A methionine in a helix, flanked by aromatic side chains and acidic residues, marked the site on a gammaproteobacterial sulfurtransferase against which this nanobody was designed. Every structure described here, and every gain, loss or tie, was computed rather than measured.

Target sequence: MLNSVLEVNENSIRIDHEGYLLEPSDWDRDVAQAIANKEGIEMTDDVWEVVMFVRDHFDVNQCIPEHRRLLQALRKKYGKEKATRRYIYDMFPYGYGQQACKIAGMRVPLKLLLDL

Starting nanobody, numbered sequentially along the chain: QVQLVESGGGLVQPGGSLRLSCAASRSIKDPYSVGWYRQAPGKERESVASHTTLGEIYYADSVKGRFTISRDNAKNTVYLQMNSLKPEDTAVYYCTTFNYRTFERSWGQGTQVTVSS

This is the structural model for those sequences.
């Protein structure tokens, strides 16, 4: 398996060949930003909120939150305007299950990669 | 930086109830998540309950159904209602906030909860 590195604050952070963080304890805000840059994603406040939703959910449940749970949370806080699949795709063009989880420093189960 | 002051701890009999309060020195609305941790003697600090920025509420399995976290944003206060208390709940309880924009975490000084006959 070919691993590579992500340069963050003059540190080399290990990632796998798909760009996923190898060591969970290496994650911090700067690592997340560097992954987002590599993914071509602008880290707006809205994007950060979704990334932190993934991390908070994982910390408690040890699993990745399903797309529907994210939409329900967004609807409750912001109403229907931010609770659409289109809004999520605009933030993560290659998929919530891949990109949000990668930036959050979490690996997504293969099943969720197919559940766009 | 948010300063946090817990209150409401004390000695209570098994099966009893306590309500912990945590007063924050400033607004704890967006972008703060809030939570409660506890630490029993000789053990590591553990998460008890959290209330995220998107409104999700999480509980440790050991307290589900017995503890309820809430917050009053107008008063900048977080609560932990603890019912059906057990000796195993004896610990110092800490209020915490996390700012998801700055990645700063703040802790209170802690309040002792003792559940004993």
């Amino acid at each position: 398996m070919l691993n590579s590195v992500l340069e963050v604050n003059e540190n080399s952070i290990r990632i796998d060949h798909e760009g996923y963080l190898l060591e969970p304890s290496d994650w911090d805000r700067d690592v997340a930003q560097a992954i987002a840059n590599k993914e071509g994603i602008e880290m707006t406040d809205d994007v950060w909120e979704v990334v932190m939703f993934v991390r908070d959910h994982f910390d408690v449940n040890q699993c990745i939150p399903e797309h529907r749970r994210l939409l329900q949370a967004l609807r409750k806080k912001y109403g229907k305007e931010k609770a659409t699949r289109r809004y999520i795709y605009d933030m993560f063009p290659y998929g919530y299950g891949q990109q949000a989880c990668k930036i959050a420093g979490m690996r997504v189960p293969l099943k969720l990669l197919l559940d766009l | 930086q948010v300063q946090l002051v817990e209150s409401g701890g004390g000695l209570v009999q098994p099966g009893g109830s306590l309500r912990l309060s945590c007063a924050a020195s400033r607004s704890i609305k967006d972008p703060y998540s809030v939570g409660w941790y506890r630490q029993a003697p000789g053990k590591e600090r553990e998460s008890v309950a959290s209330h995220t920025t998107l409104g999700e509420i999480y509980y440790a399995d050991s307290v589900k159904g017995r503890f309820t976290i809430s917050r009053d944003n107008a008063k900048n206060t977080v609560y932990l209602q603890m019912n059906s208390l057990k000796p195993e709940d004896t610990a110092v309880y800490y209020c915490t906030t996390f700012n998801y924009r700055t990645f700063e975490r703040s802790w209170g000084q802690g309040t002792q909860v003792t559940v004993s006959s």

In the starting model, the binder's CDR3 residues F98, Y100 and F103 met that methionine, target M52, while CDR2 lay against target F53 and its neighbours. Each variant was compared with its parent, the best design up to that point.

## Variant 1: R101→D

The R101→D variant's predicted affinity was far lower than the parent's. In CDR3, R101 had formed a salt bridge with target D45 and a backbone hydrogen bond to target R29. The variant could not be placed reliably, plausibly because aspartate turned an attraction to D45 into repulsion.

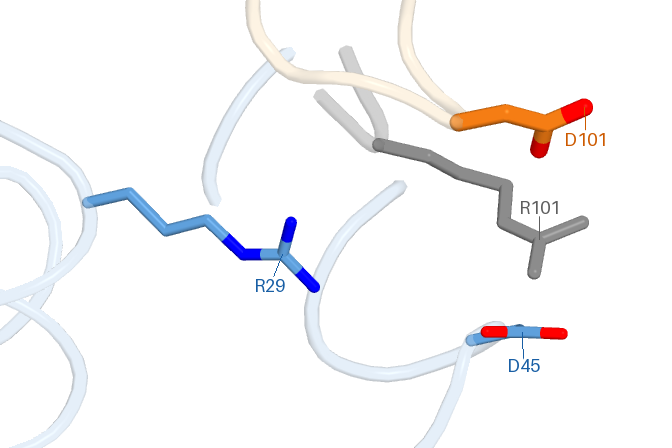
R101→D beside target R29 and D45, with the old side chain gray, the new one orange and target residues blue. These views use one predicted model apiece and draw its polar contacts as dashes; the text counts only contacts that most of the models share.

## Variant 2: L54→P/F98→L/T102→N

For L54→P/F98→L/T102→N, computed affinity fell sharply. Binder L54 had nestled among target E49, F53, A73, L74 and K77, F98 had touched target M52, and T102 had grazed target R29. No dependable complex emerged. Proline may have distorted CDR2, but the mutations' effects could not be separated.

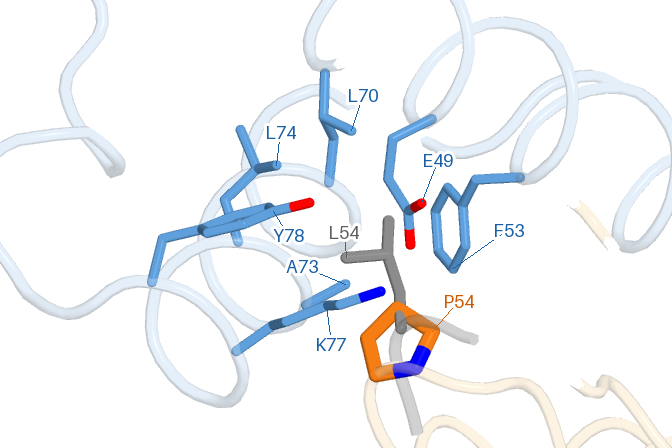
L54→P among target E49, F53, A73, L74 and K77.

## Variant 3: T53→A

Adding T53→A made essentially no difference to predicted binding. This CDR2 residue hydrogen-bonded to target K77 through its backbone, which alanine did equally well, so the hydroxyl appeared dispensable. The parent was retained.

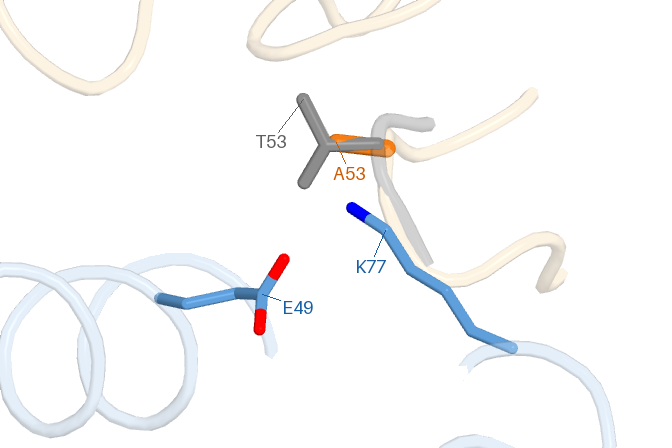
T53→A near target E49 and K77.

## Variant 4: E56→L

When E56→L was introduced, the modelled complex was tighter. The CDR2 glutamate had touched target F53 and paired with target R69. Leucine gave up that salt bridge but lay against target F53, D56 and H57, probably a better setting for a nonpolar side chain than for an acid.

Binder T53 also shifted, exchanging its bond to target K77 for hydrogen bonds to target D56 and contact with M52. Binder Y58 lost its contact with target D56 and its hydrogen bond to H57. This variant became the parent.

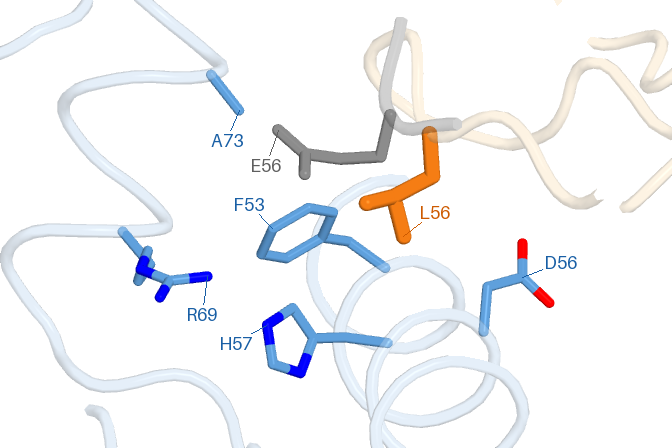
E56→L with target F53, D56, H57 and R69.

## Variant 5: D30→G/F103→G

The D30→G/F103→G variant was predicted to be a much weaker binder, with no well-defined position on the target. In CDR1, D30 had paired with target K77 while sitting near the like charge of target E49. Binder F103 had spanned target W27, R29, W48 and M52. Losing that broad contact was a likely cost, though not isolated here.

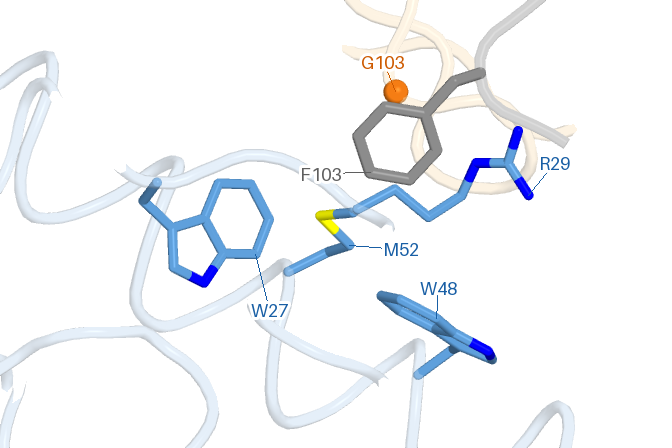
F103→G opposite target W27, R29, W48 and M52.

## Variant 6: Y58→K

The Y58→K variant showed far poorer predicted binding. In this parent, the CDR2 tyrosine only brushed target V60, so its contacts did not explain why the lysine variant lacked a credible complex.

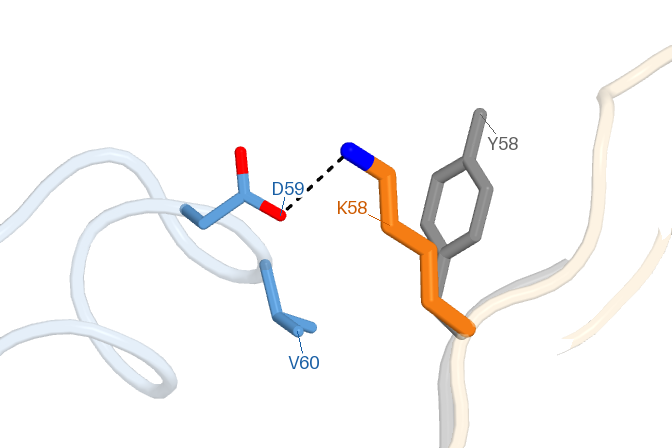
Y58→K near target D59 and V60.

## Variant 7: D30→K/R101→Q

With D30→K/R101→Q, expected affinity was far below the parent's, and the binder's placement was uncertain. The mutations removed the charges needed for two salt bridges, from binder D30 to target K77 and from binder R101 to target D45. Either change, or both, could have been responsible.

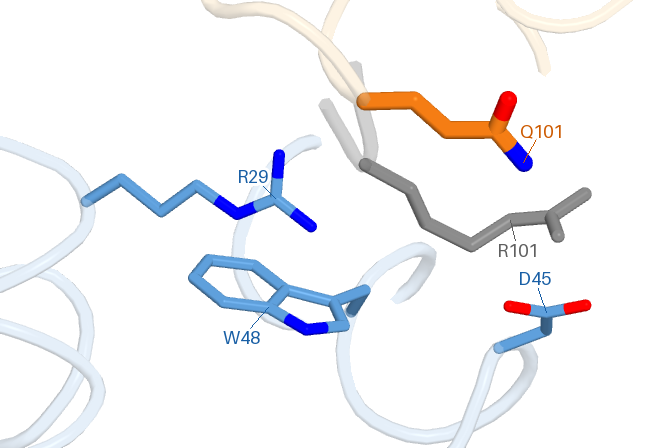
R101→Q beside target R29, D45 and W48.

## Variant 8: L54→M/L56→K/F103→L

For L54→M/L56→K/F103→L, predicted affinity dropped steeply. Three hydrophobic contacts changed together: binder L54 and L56 on the patch around target F53, and binder F103 against target W27 and W48. Without a reliable model of the complex, no single mutation could be blamed.

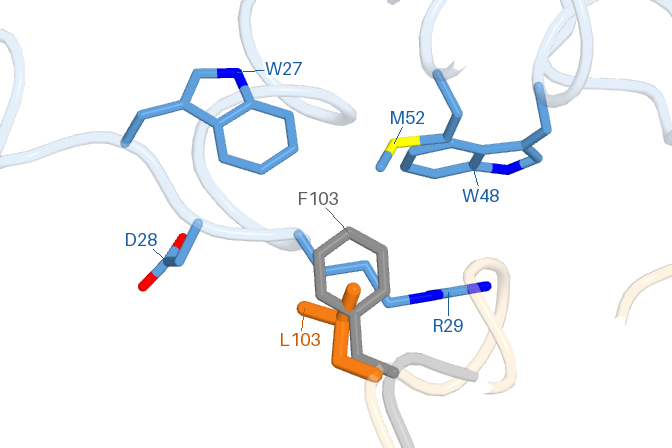
F103→L, laid onto the parent's pose, with target W27, R29, W48 and M52.

## Variant 9: D30→H/T52→N

Adding D30→H/T52→N was expected to weaken binding greatly. Histidine replaced the binder's acidic partner for target K77, while asparagine put a more polar group where CDR2 had rested on target D56. No convincing complex formed to distinguish these effects.

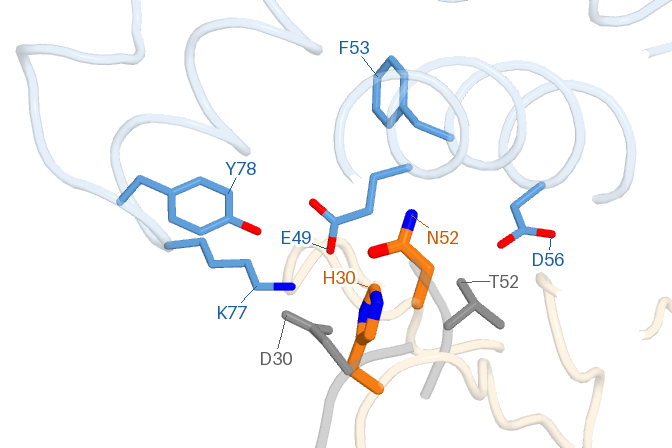
D30→H/T52→N with target E49, F53, D56 and K77.

## Variant 10: F103→L

When F103→L was introduced alone, the computed complex was much weaker and its geometry uncertain. Leucine preserved hydrophobicity but not the flat ring that had covered target W27, R29, W48 and M52. This tryptophan-rich surface seemed to require size and shape as well as nonpolar character.

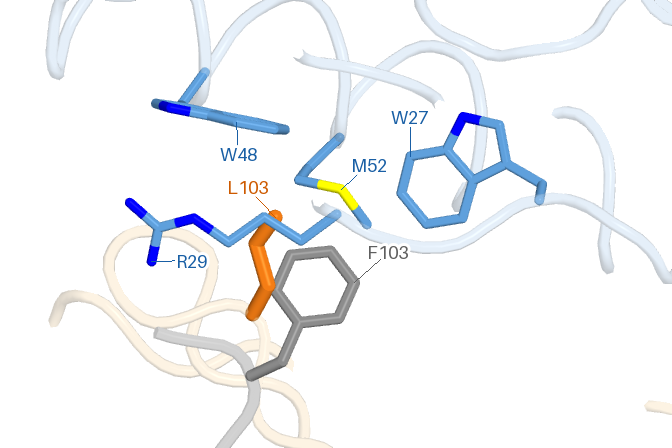
F103→L against target W27, R29, W48 and M52.

## Variant 11: Y100→R

The Y100→R variant was a far weaker binder by prediction, and found no settled position. The CDR3 tyrosine had lain on target E49 and M52 and hydrogen-bonded to E49. Although arginine might have paired with that acid, it apparently could not replace the ring against the methionine.

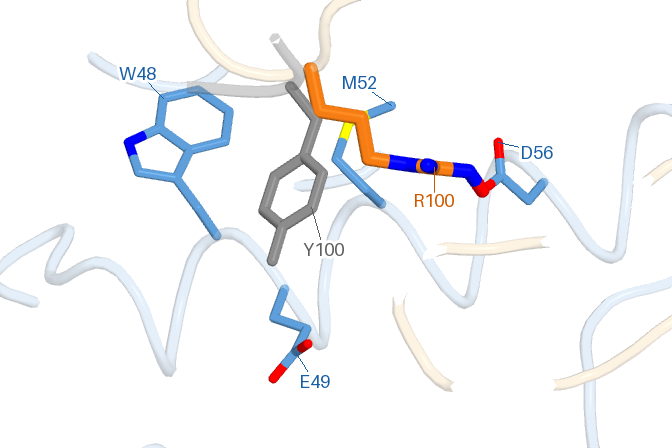
Y100→R near target W48, E49, M52 and D56.

## Variant 12: P31→L

The P31→L variant showed better predicted binding. The CDR1 proline had made no consistent contact, whereas leucine reached target D45 and E49, presumably covering the carbon portions of these acids.

Binder T53 gained a hydrogen bond to target E49 but left M52, and binder Y100 gained one to target D56. Binder D30 lost both its salt bridge with target K77 and its unfavorable proximity to E49. The benefit may therefore have come partly from rearrangement. This variant became the parent.

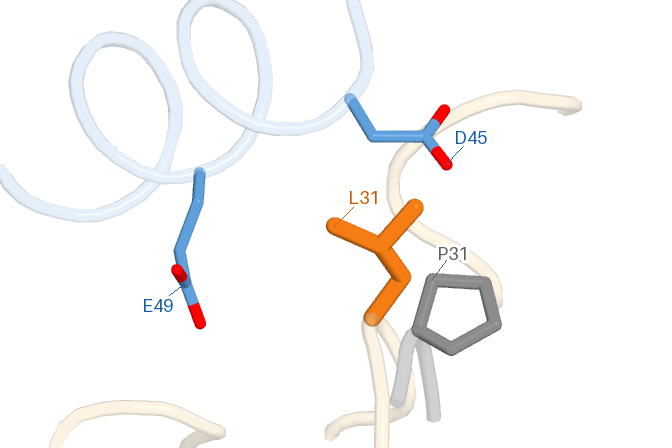
P31→L beside target D45 and E49.

## Variant 13: R101→Q

The R101→Q variant's modelled affinity was lower than the parent's. Glutamine kept the backbone bond to target R29, but replaced the salt bridge to target D45 with a hydrogen bond and lost contact with target W48. With the aspartate result, this suggested an order of preference: positive, then neutral, then negative.

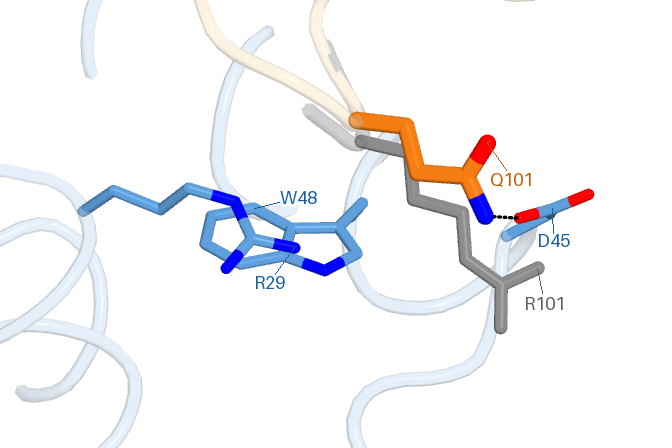
R101→Q with target R29, D45 and W48.

## Variant 14: L54→I

For L54→I, computed affinity fell heavily, and the binder could not be positioned with confidence. Leucine had fitted among target E49, F53, A73, L74 and K77. Isoleucine has the same volume but branches closer to the backbone, suggesting that this pocket selected for shape.

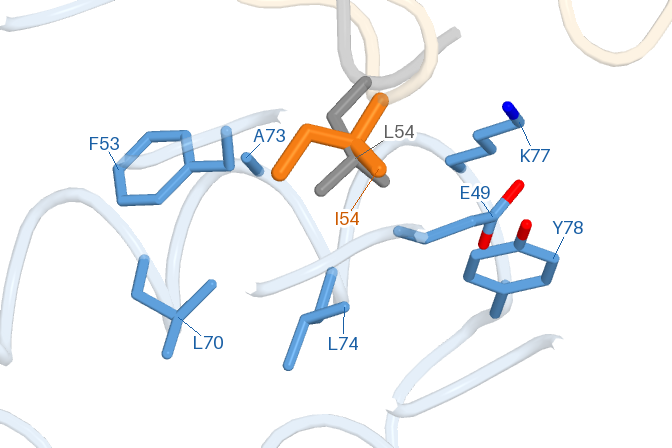
L54→I among target E49, F53, A73, L74 and K77.

## Variant 15: F103→G

Adding F103→G alone made predicted binding much weaker, leaving no trustworthy complex. Glycine offered no side chain to target W27, R29, W48 and M52. As with leucine, losing the aromatic ring appeared to remove an anchor.

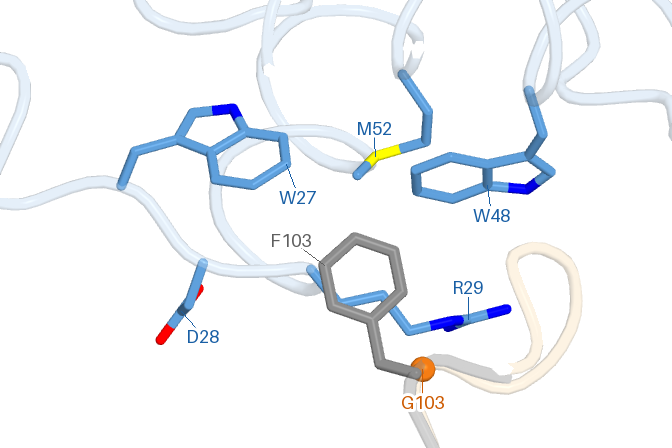
F103→G, laid onto the parent's pose, with target W27, R29, W48 and M52.

## Variant 16: D30→S/Y58→K

When D30→S/Y58→K was introduced, the predicted complex was tighter. Binder K58 kept the tyrosine's contact with target V60 and added a salt bridge to target D59. Serine at position 30 merely grazed target K77, as aspartate had in this parent.

The new ion pair was an attractive explanation, but Y58→K alone had fared badly in variant 6. Its value evidently depended on context, perhaps on the binder's S30, L31 or both. This variant became the parent.

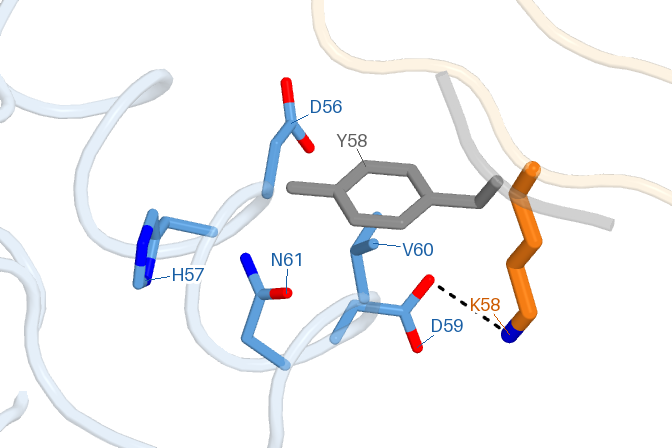
Y58→K near target H57, D59 and V60.

## Variant 17: T52→L/T53→A/N99→D

The T52→L/T53→A/N99→D variant was predicted to be a stronger binder than the parent. Binder L52 rested on target D56, as threonine had. Binder T53 had bonded to target E49 and K77, whereas A53 sat against target M52, F53 and D56, with a backbone hydrogen bond to D56. In CDR3, position 99 made no steady contact before or after.

Binder F103 additionally reached target D28, while binder K29 lost a backbone bond to target K77. Closer seating of CDR2 may have helped, but T53→A alone had been neutral earlier, and no mutation could be credited individually. This variant became the parent.

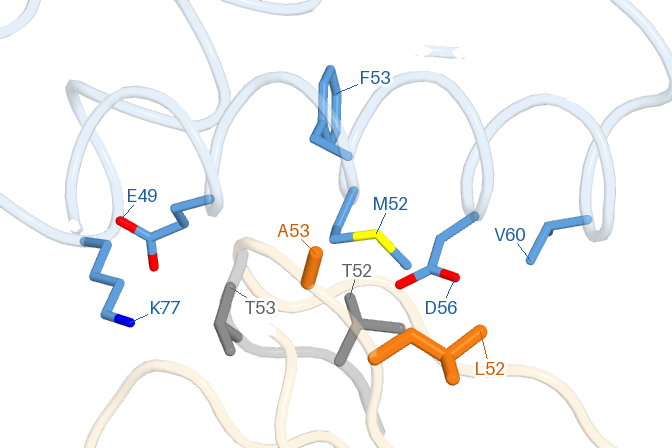
T52→L/T53→A with target E49, M52, F53, D56 and K77.

## Variant 18: K58→Y/F103→G

The K58→Y/F103→G variant showed poorer predicted binding. Tyrosine kept contact with target V60 but lost the salt bridge to D59. Glycine only skimmed target R29, vacating the surface across W27, D28, W48 and M52, and binder L56 slid from target F53 to V60. Both mutations removed interactions, so either may have contributed, and neither was kept.

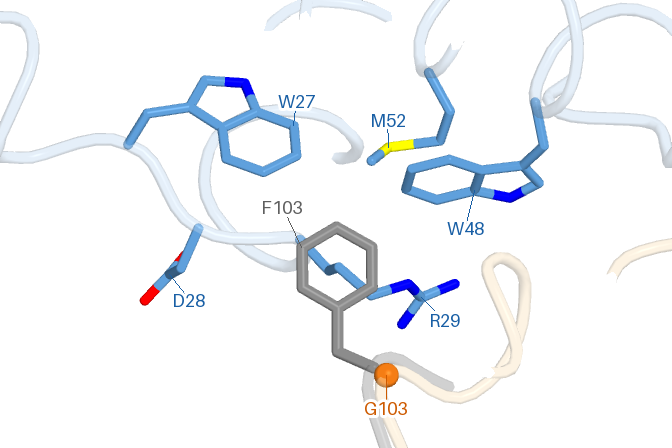
F103→G opposite target W27, D28, R29, W48 and M52.

## What the target asked of a binder

The best design was variant 17, carrying D30→S/P31→L/T52→L/T53→A/E56→L/Y58→K/N99→D. Its interface was modelled with confidence, and its predicted binding far exceeded that of the starting nanobody.

Final sequence: QVQLVESGGGLVQPGGSLRLSCAASRSIKSLYSVGWYRQAPGKERESVASHLALGLIKYADSVKGRFTISRDNAKNTVYLQMNSLKPEDTAVYYCTTFDYRTFERSWGQGTQVTVSS

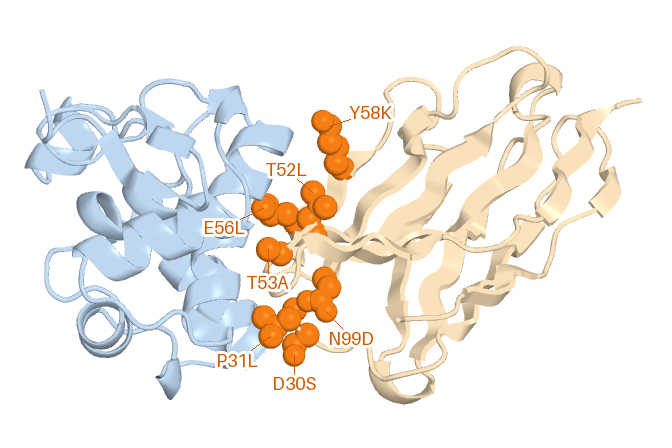
The final complex, with the target pale blue, the binder pale orange and side chains that differ from the start shown as orange spheres.

The predictions favored three hydrophobic anchors on the binder: phenylalanine at 103 against target W27, W48 and M52, tyrosine at 100 on target M52, and leucine at 54 among target F53, A73 and L74. Around them, they favored leucine at 56 by target F53 and H57, and leucine at 31 over target D45 and E49. Leucine at 52 and alanine at 53 suited the surface around target D56 as part of a combined change.

Positive charge was favored selectively: arginine at binder position 101, near target D45 although their salt bridge was absent from the final model, and lysine at 58 opposite target D59, only once CDR1 had changed. The predictions argued against an acid or glutamine at 101, arginine in place of the ring at 100, a smaller side chain at 103, and even the conservative exchange of leucine for isoleucine at 54.